The binder covers a largely nonpolar surface on a YbhB/YbcL family Raf kinase inhibitor-like protein from Actinomycetota. That surface is made up of a helix bearing two phenylalanines, a proline-rich loop and a stretch near the N-terminus.

Target sequence: MSLDRPVSPNPYDLLPQVPSFTVTSDDVTDGRPLKDDQVAAKGDTSPQLSWSGAPQGTKSYTVTCFDPDAPTPSGFWHWVLVDLPAECTSLPAGIGSEAADLPGNAFMCRNDVGTKAFTGAAPPEGDQVHRYFFVVHAVTEDSLGVDSDASPAVVSFNLAFKTAGRAILQGTYQH

The starting design is a 71-residue minibinder, two helices joined by a loop: SEFEREFEELMRQQQRAFEEMMRAKEEFMRKNGLEDDPRAMAQAERIVEYFLEMFGHQLERFLERWEERLQ

Modelled complex:
């Protein structure tokens, strides 16, 4: 008998496919463990991000951080930053704090700890390695059409219908 | 049993998450006038399928944790 078990997929392989573009970070290396700066109990600080090559017709960006490996049914949303203007192609480290000045009309929606900010990695002690997907969504409208109290489900449906491309950077963490 | 208590909690969490996701879908489709658009409905259904896939993986991780405790 095979001992193979279903492996939790990359969530962005399951969603409707869109063109990819490039995101890099001074703080997150794709496929590598997150640094203490991005851990909730430690630095609790959003990473620097830079992106390029978004599809033509991009009018705004949404940036998210999503953990599909959390023990909750819908994963865990660490960061939801919407309505970044089309000329925005980078974010400094720490921009995801409640006190930060955001570009243009951008704002953060509630994460899954209930704050309108970035919250860092916090997997349960002894749990398996969690993946943290930092995603830049190229949006075809100048606003995603949500308010700051929108749930992750509401954000997800608007993204599914309004995203022209994604740039994805994956970190990992195990407590 | 501890298994039964934990399993029932998992099922409650999935039921609440499913209901929230379905409300979000219905509200989005209605707000945007998409309820009669077959392409939009198919895309919304693919998003629902994604959430159901995640529930399936949560169950499998639950069973895997239980198997580890029995060894």
């Amino acid at each position: 008998m095979s001992l193979d078990r279903p492996v939790s997929p990359n969530p962005y392989d399951l969603l409707p496919q869109v063109p990819s573009f490039t995101v890099t970070s001074d703080d997150v290396t794709d496929g590598r463990p997150l640094k203490d700066d991005q851990v909730a109990a430690k630095g609790d600080t959003s990473p620097q991000l830079s992106w390029s090559g978004a599809p033509q017709g991009t009018k705004s960006y949404t940036v998210t951080c999503f953990d599909p490996d959390a023990p909750t049914p819908s994963g865990f949303w660490h960061w939801v930053l919407v309505d970044l203007p089309a000329e925005c192609t980078s974010l400094p480290a720490g921009i995801g704090s409640e006190a930060a000045d955001l570009p243009g009309n951008a704002f953060m929606c509630r994460n899954d700890v209930g704050t309108k900010a970035f919250t860092g990695a916090a997997p349960p002690e002894g749990d398996q390695v969690h993946r943290y997907f930092f995603v830049v969504h190229a949006v075809t409208e100048d606003s995603l059409g949500v308010d700051s109290d929108a749930s992750p489900a509401v954000v997800s449906f608007n993204l599914a219908f309004k995203t022209a491309g994604r740039a994805i950077l994956q970190g990992t963490y195990q407590h | 049993s501890e298994f039964e208590r934990e399993f029932e909690e998992l099922m409650r969490q999935q039921q609440r998450a499913f209901e929230e996701m379905m409300r979000a879908k219905e509200e989005f489709m209605r707000k945007n006038g998409l309820e009669d658009d077959p392409r939009a409905m198919a895309q919304a259904e693919r998003i629902v399928e994604y959430f159901l896939e995640m529930f399936g993986h949560q169950l499998e991780r639950f069973l895997e944790r239980w198997e580890e405790r029995l060894q």

Its first helix runs from Pro73 in the target's loop to Phe157 and Phe161 on the target's helix. The second comes back across those phenylalanines, the N-terminal stretch and the loop. All structures and outcomes here are computed predictions of the interface, with no experiment behind them. Each trial edits the working design, meaning the best so far, and is judged against it.

## Trial 1: Phe55Asn

Phe55, on the binder's second helix, rests against target Pro73. Phe55Asn: essentially no change in predicted binding, so the working design keeps its phenylalanine. Asparagine still reaches Pro73, while contacts elsewhere are both gained and lost. The aromatic ring appears dispensable in this setting.

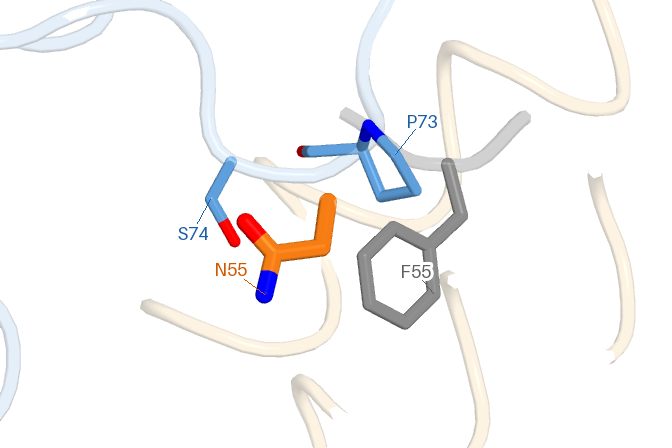
Phe55Asn beside target Pro73 and Ser74, with the old side chain gray, the new one orange and the target's residues blue. Here and below, any dashes link polar atoms that lie close in one sampled model; the text follows the consensus of the predictions, so the two can differ.

## Trial 2: Phe28Tyr + Glu67Arg

Binder Phe28, in the first helix, lies against target Phe157, Asn158 and Phe161, while Glu67, in the second, has no lasting contact. Following the two edits, the complex is predicted to be less stable, and neither is kept. Tyrosine retains the same partners, but binder Arg61 loses its salt bridge to target Asp127 and its contact with Gln128. The cost could lie in the added hydroxyl or in the charge reversal.

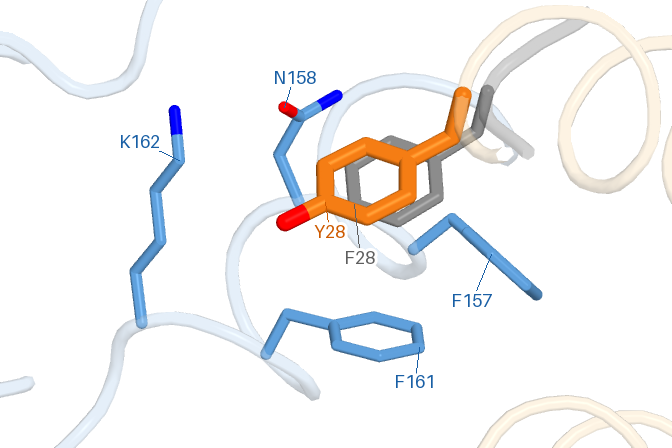
Phe28Tyr with target Phe157, Asn158, Phe161 and Lys162.

## Trial 3: Met21Leu

Met21, midway along the binder's first helix, leans on target Phe157. Assessed with Met21Leu, the binder is predicted to outperform the working design, and takes its place. Leucine keeps that contact, binder Ala44 now meets the same ring, and binder Phe51 reaches target Ser156. A shorter, less flexible hydrophobic side chain may let both helices settle more closely.

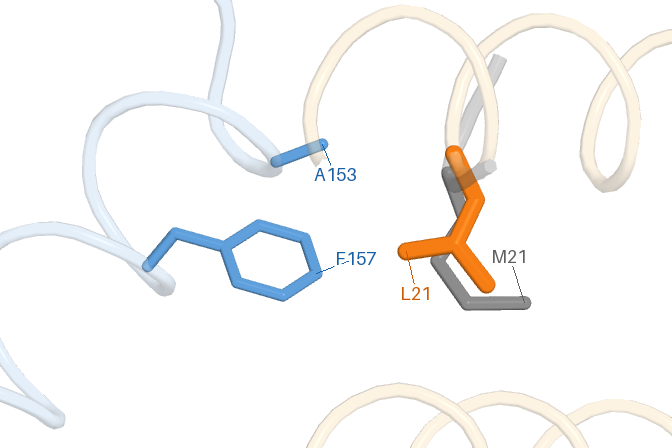
Met21Leu with target Ala153 and Phe157.

## Trial 4: Ala44Trp

Ala44, in the binder's second helix, faces target Phe157 and Phe161. Ala44Trp: a far worse binder by prediction, and the edit is dropped. The variant cannot be placed reliably on the target. Most likely an indole ring has no room where a methyl group sat.

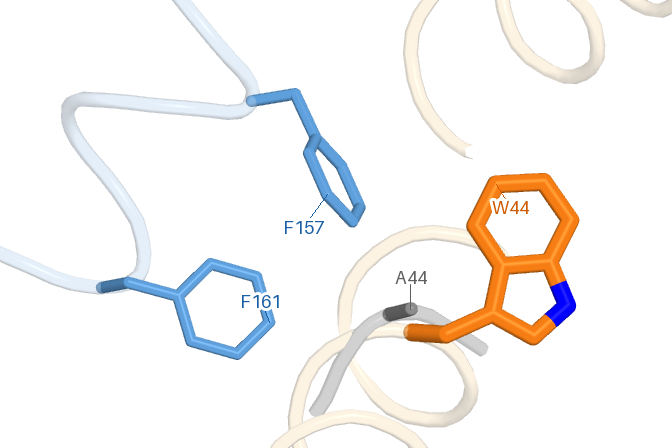
Ala44Trp with target Phe157 and Phe161.

## Trial 5: Met54Ile

From the binder's second helix, Met54 reaches target Phe66, Pro68 and Ser74. Following Met54Ile, the modelled complex is much less stable, so methionine stays. Isoleucine holds Phe66 and Ser74 but loses Pro68, and binder Gln58 moves its hydrogen bond from the backbone of target Pro71 to that of Ala70. This spot probably suits a long, pliable chain better than one branched close to the backbone.

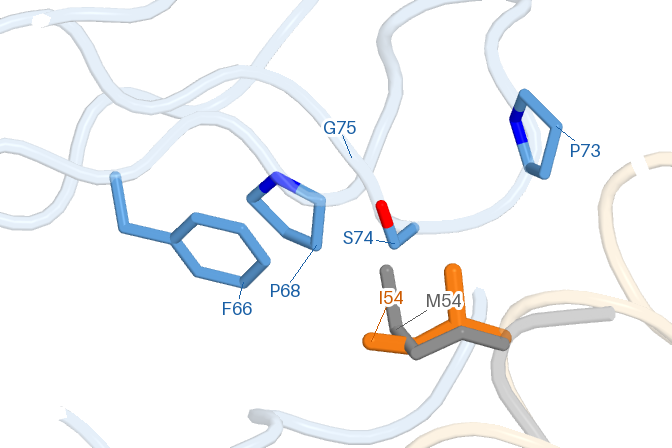
Met54Ile with target Phe66, Pro68, Pro73, Ser74 and Gly75.

## Trial 6: Phe55Ile

Binder Phe55, still against target Pro73, now becomes isoleucine. In the prediction, this binder falls far short of the working design and is set aside. Isoleucine only grazes Pro73, and binder Gln58 gains a hydrogen bond to the backbone of target Ala70. Since asparagine was tolerated in the starting design, shape seems to matter more than hydrophobicity: the beta branch may hold the side chain away from the proline.

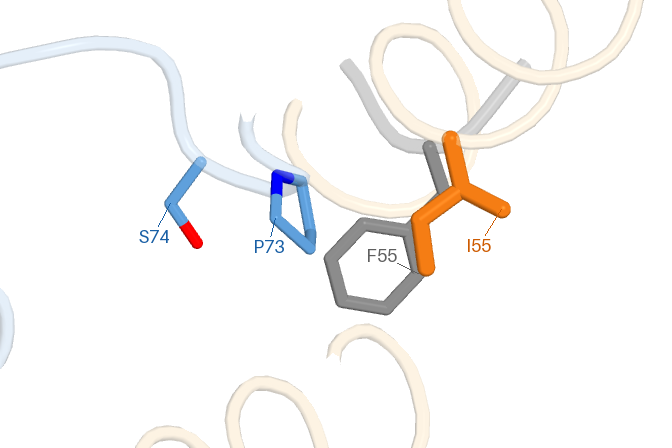
Phe55Ile with target Pro73 and Ser74.

## Trial 7: Phe51Leu

Phe51, in the binder's second helix, spans target Ser74 and Ser156. Phe51Leu: a worse predicted binder, so the ring stays. Leucine touches Ser156 and Phe157 but leaves Ser74, and the binder shifts, its Ala17 coming off target Pro73 and its Leu21 trading target Phe157 for Ala153. The larger ring may fix the binder's position by bridging the target's loop and helix.

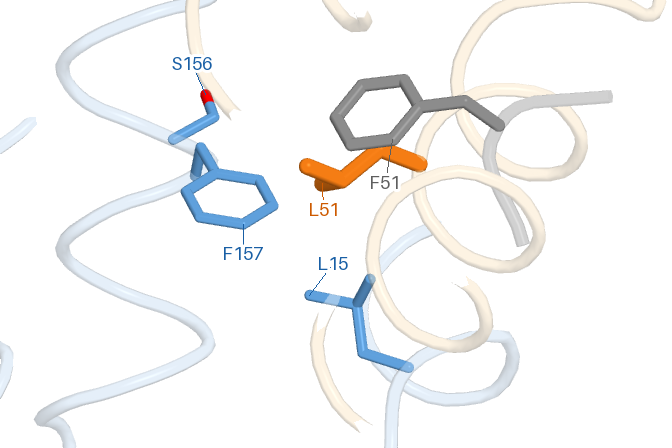
Phe51Leu with target Leu15, Ser156 and Phe157, the old binder superimposed on the new pose.

## Trial 8: Phe28Asp

Aspartate replaces binder Phe28, which contacts target Phe157, Asn158 and Phe161. Following this edit, the complex is predicted to be far less stable, and phenylalanine is retained. No dependable binding arrangement emerges. A short carboxylate presumably gives up the ring packing and is costly to strip of water beside two phenylalanines.

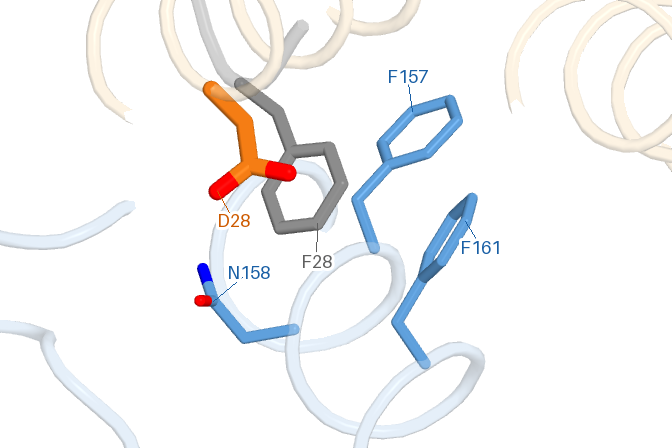
Phe28Asp with target Phe157, Asn158 and Phe161, the variant superimposed on the earlier design's pose.

## Trial 9: Lys25Met + Gln58Asn

Binder Lys25 lies along target Phe157, while binder Gln58 hydrogen-bonds to the backbone of target Pro71 and touches Thr72 and Pro73. Assessed with both edits, the binder is predicted to trail the working design badly, and neither is kept. Met25 still meets Phe157, Asn58 bonds instead to the backbone of Thr72 and Pro73, and binder Ala24, Ala40 and Phe51 lose packing against the target's helix. The shorter amide may tug the binder out of place, though the methionine could also be responsible.

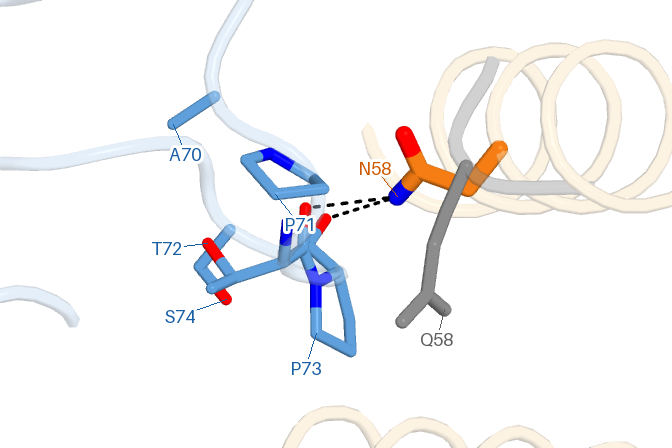
Gln58Asn with the target loop from Ala70 to Ser74.

## Trial 10: Leu34Ile + Val48Trp

Leu34, in the binder's connecting loop, touches target Phe161, and Val48, in its second helix, just brushes target Phe157. Leu34Ile + Val48Trp: a much poorer binder as computed, and both edits are discarded. The binder has no well-defined position on the target. Crowding by tryptophan is plausible, but its effect cannot be separated from that of the loop edit.

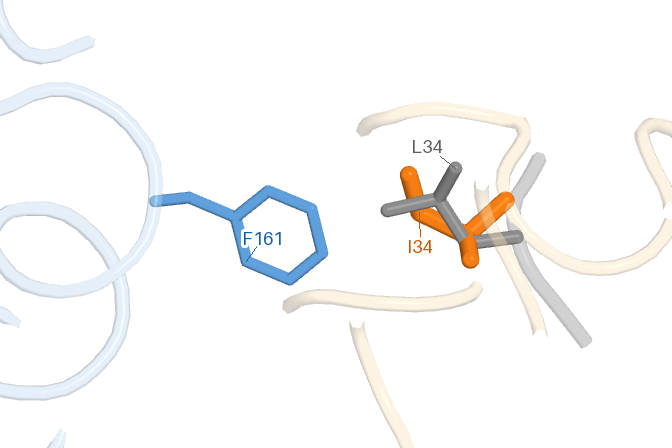
Leu34Ile with target Phe161.

## Trial 11: Leu21Glu

Binder Leu21 sits against target Phe157. Following Leu21Glu, the computed complex is far less stable, so leucine remains. Glutamate makes only glancing contact with target Ala153 and Phe157, and binder Phe51 leaves target Ser156; a new hydrogen bond from binder Arg61 to target Gln128 does not compensate. With methionine workable and leucine better, this site appears to need a nonpolar side chain.

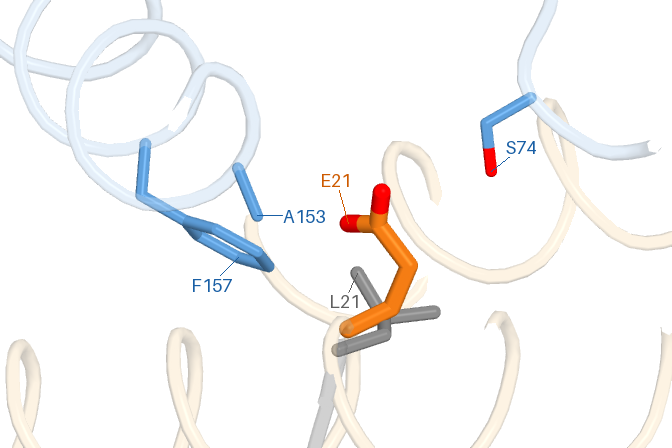
Leu21Glu with target Ser74, Ala153 and Phe157.

## Trial 12: Gln13Tyr

Gln13, in the binder's first helix, flanks target Pro73. With Gln13Tyr, the binder is expected to underperform the working design by a wide margin, and the edit is dropped. Its placement is too uncertain to read contacts from. The ring may be too bulky for the cluster of binder residues around that proline.

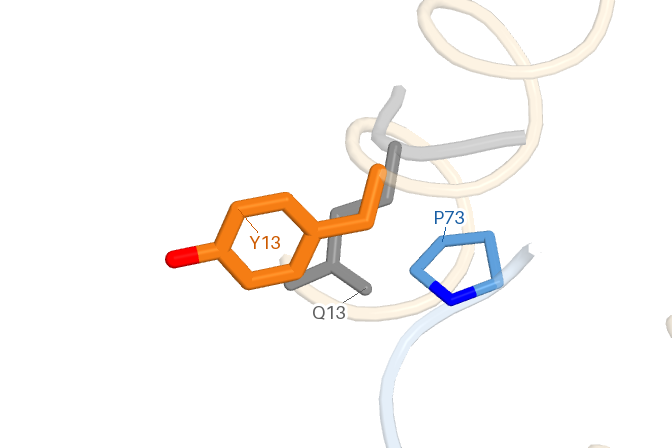
Gln13Tyr with target Pro73.

## Trial 13: Gln13Glu + His57Phe

Binder Gln13 touches target Pro73, and His57, on the binder's second helix, touches target Ser8. Gln13Glu + His57Phe: a better predicted binder, and both edits go forward. Glutamate keeps Pro73, while phenylalanine covers Ser8 and Pro9. The salt bridge to target Asp127 passes from binder Arg61 to Arg65, and Arg61 lies near the like charge of target Arg131. Packing a ring against Pro9 could explain the gain, though this trial alone cannot apportion it.

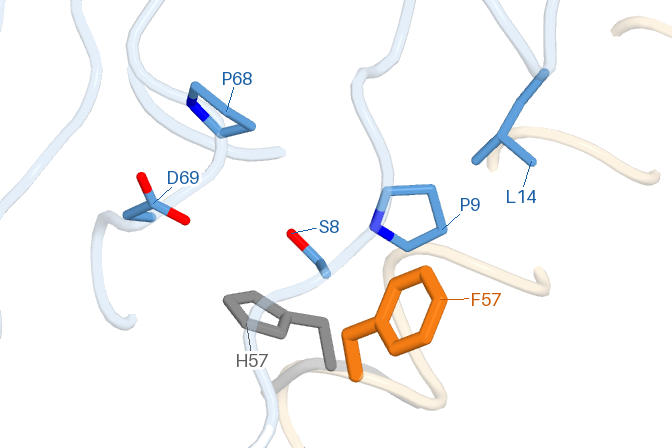
His57Phe with target Ser8, Pro9, Leu14, Pro68 and Asp69.

## Trial 14: Ala44Phe

Binder Ala44 still points its methyl at target Phe157 and Phe161. Following Ala44Phe, the predicted stability of the complex drops sharply, and alanine stays. As with tryptophan, no trustworthy placement is found, which suggests that lack of space outweighs any benefit of aromatic stacking.

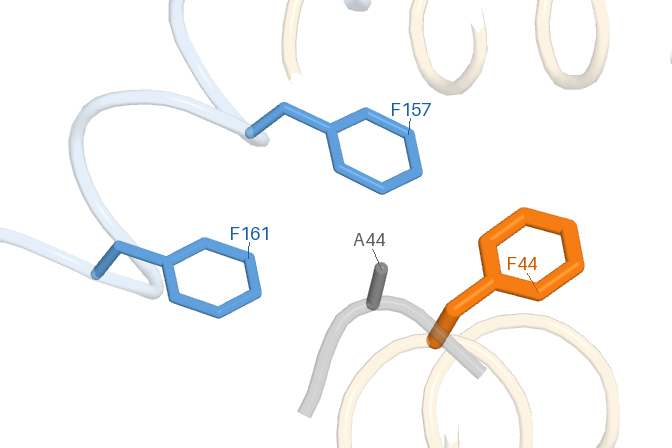
Ala44Phe with target Phe157 and Phe161.

## Trial 15: Glu20Leu

Glu20, in the binder's first helix, only skims target Ser151. Assessed with Glu20Leu, the binder is predicted to perform much like the working design, which stays as it is. Leucine finds no consistent partner, although binder Met54 picks up target Ser74. The position seems too peripheral for added hydrophobicity to pay.

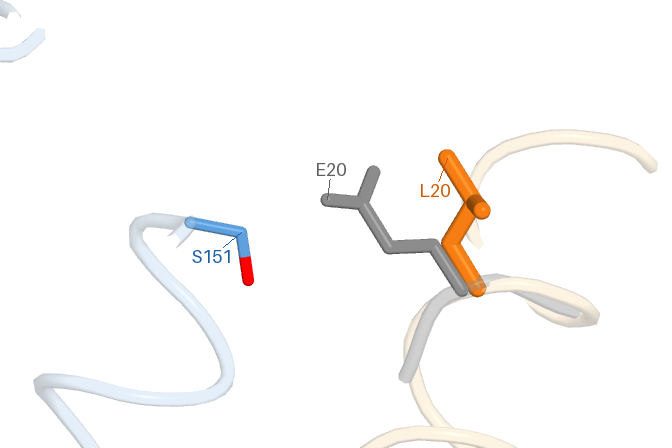
Glu20Leu with target Ser151.

## Trial 16: Ala44Met

Methionine now replaces binder Ala44 against target Phe157 and Phe161. Ala44Met: a far worse binder as modelled, and the edit is not kept. Methionine touches both rings, but binder Ile47 loses target Pro16, and new contacts farther along the second helix do not make up the difference. Even a flexible side chain appears too large here.

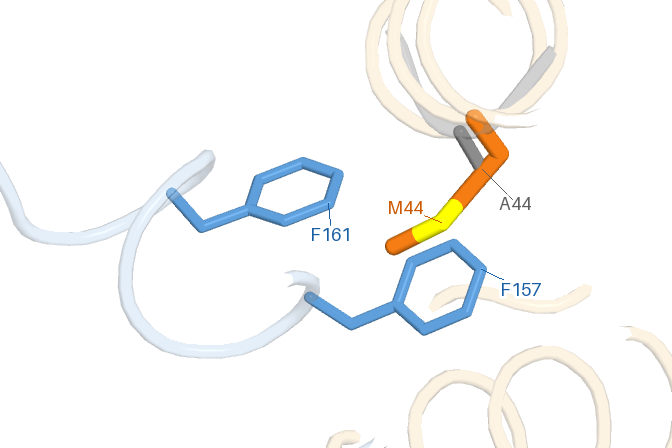
Ala44Met with target Phe157 and Phe161.

## Trial 17: Asn32Tyr

Asn32, at the end of the binder's first helix, has no regular contact with the target. Following Asn32Tyr, the complex is predicted to be more stable, and this becomes the working design. Tyrosine lies against target Lys162 and hydrogen-bonds to it, and binder Arg61 is no longer close to target Arg131. The longer side chain probably helps by extending the edge of the interface.

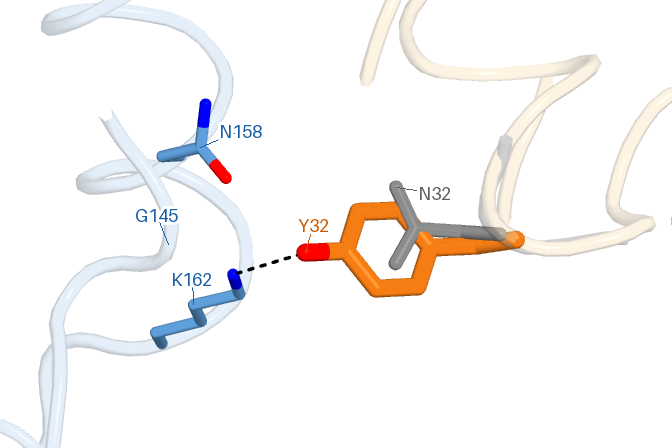
Asn32Tyr with target Gly145, Asn158 and Lys162.

## Trial 18: Glu13Gln

Binder Glu13, against target Pro73, returns to glutamine. In the prediction, this binder roughly matches the working design, which keeps glutamate. Glutamine holds the same proline, while binder Glu64 loses target Pro6. The charge at position 13 seems to matter little, pointing to His57Phe as the likely source of the gain in trial 13.

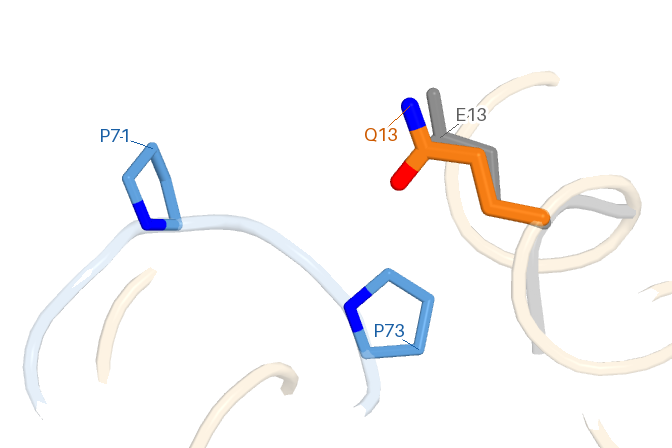
Glu13Gln with target Pro71 and Pro73.

## The resulting design and what the target favors

The best design carries Gln13Glu + Met21Leu + Asn32Tyr + His57Phe. It is predicted to bind far better than the start, and its interface is modelled with confidence.

Final sequence: SEFEREFEELMREQQRAFEELMRAKEEFMRKYGLEDDPRAMAQAERIVEYFLEMFGFQLERFLERWEERLQ

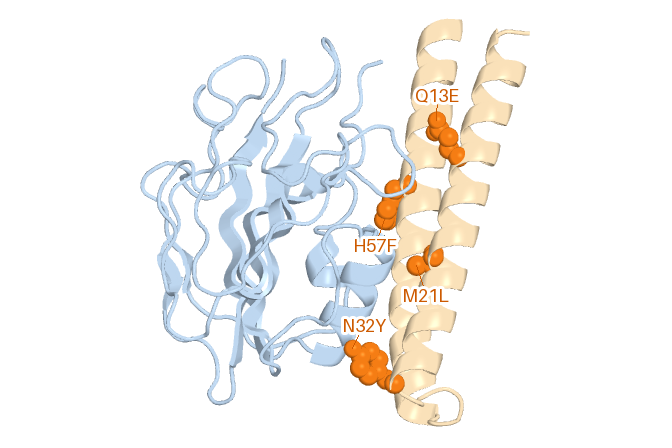
The whole final complex, with the target pale blue, the binder pale orange and the side chains that differ from the start as orange spheres.

Around target Phe157 and Phe161, the predictions favor close nonpolar packing: leucine at binder position 21, phenylalanine at 28 and alanine at 44. They disfavor a carboxylate at 21 or 28, and every larger residue tried at 44. At the edges, they favor tyrosine at binder position 32 to reach target Lys162 and, by inference, phenylalanine at 57 over target Ser8 and Pro9.

Along the target's proline-rich loop, the predictions reward reach and shape. Binder Phe51 does better than leucine, and Met54 much better than isoleucine. Against target Pro73, binder position 55 accepts phenylalanine or asparagine but not isoleucine, and position 13 accepts glutamine or glutamate but not tyrosine. Binder Val48 and Gln58 are prudent to keep, though each was changed only alongside another edit. Overall, the computed results favor adding bulk where a side chain at the rim can reach a partner, and avoiding it where the binder already sits tight against the target.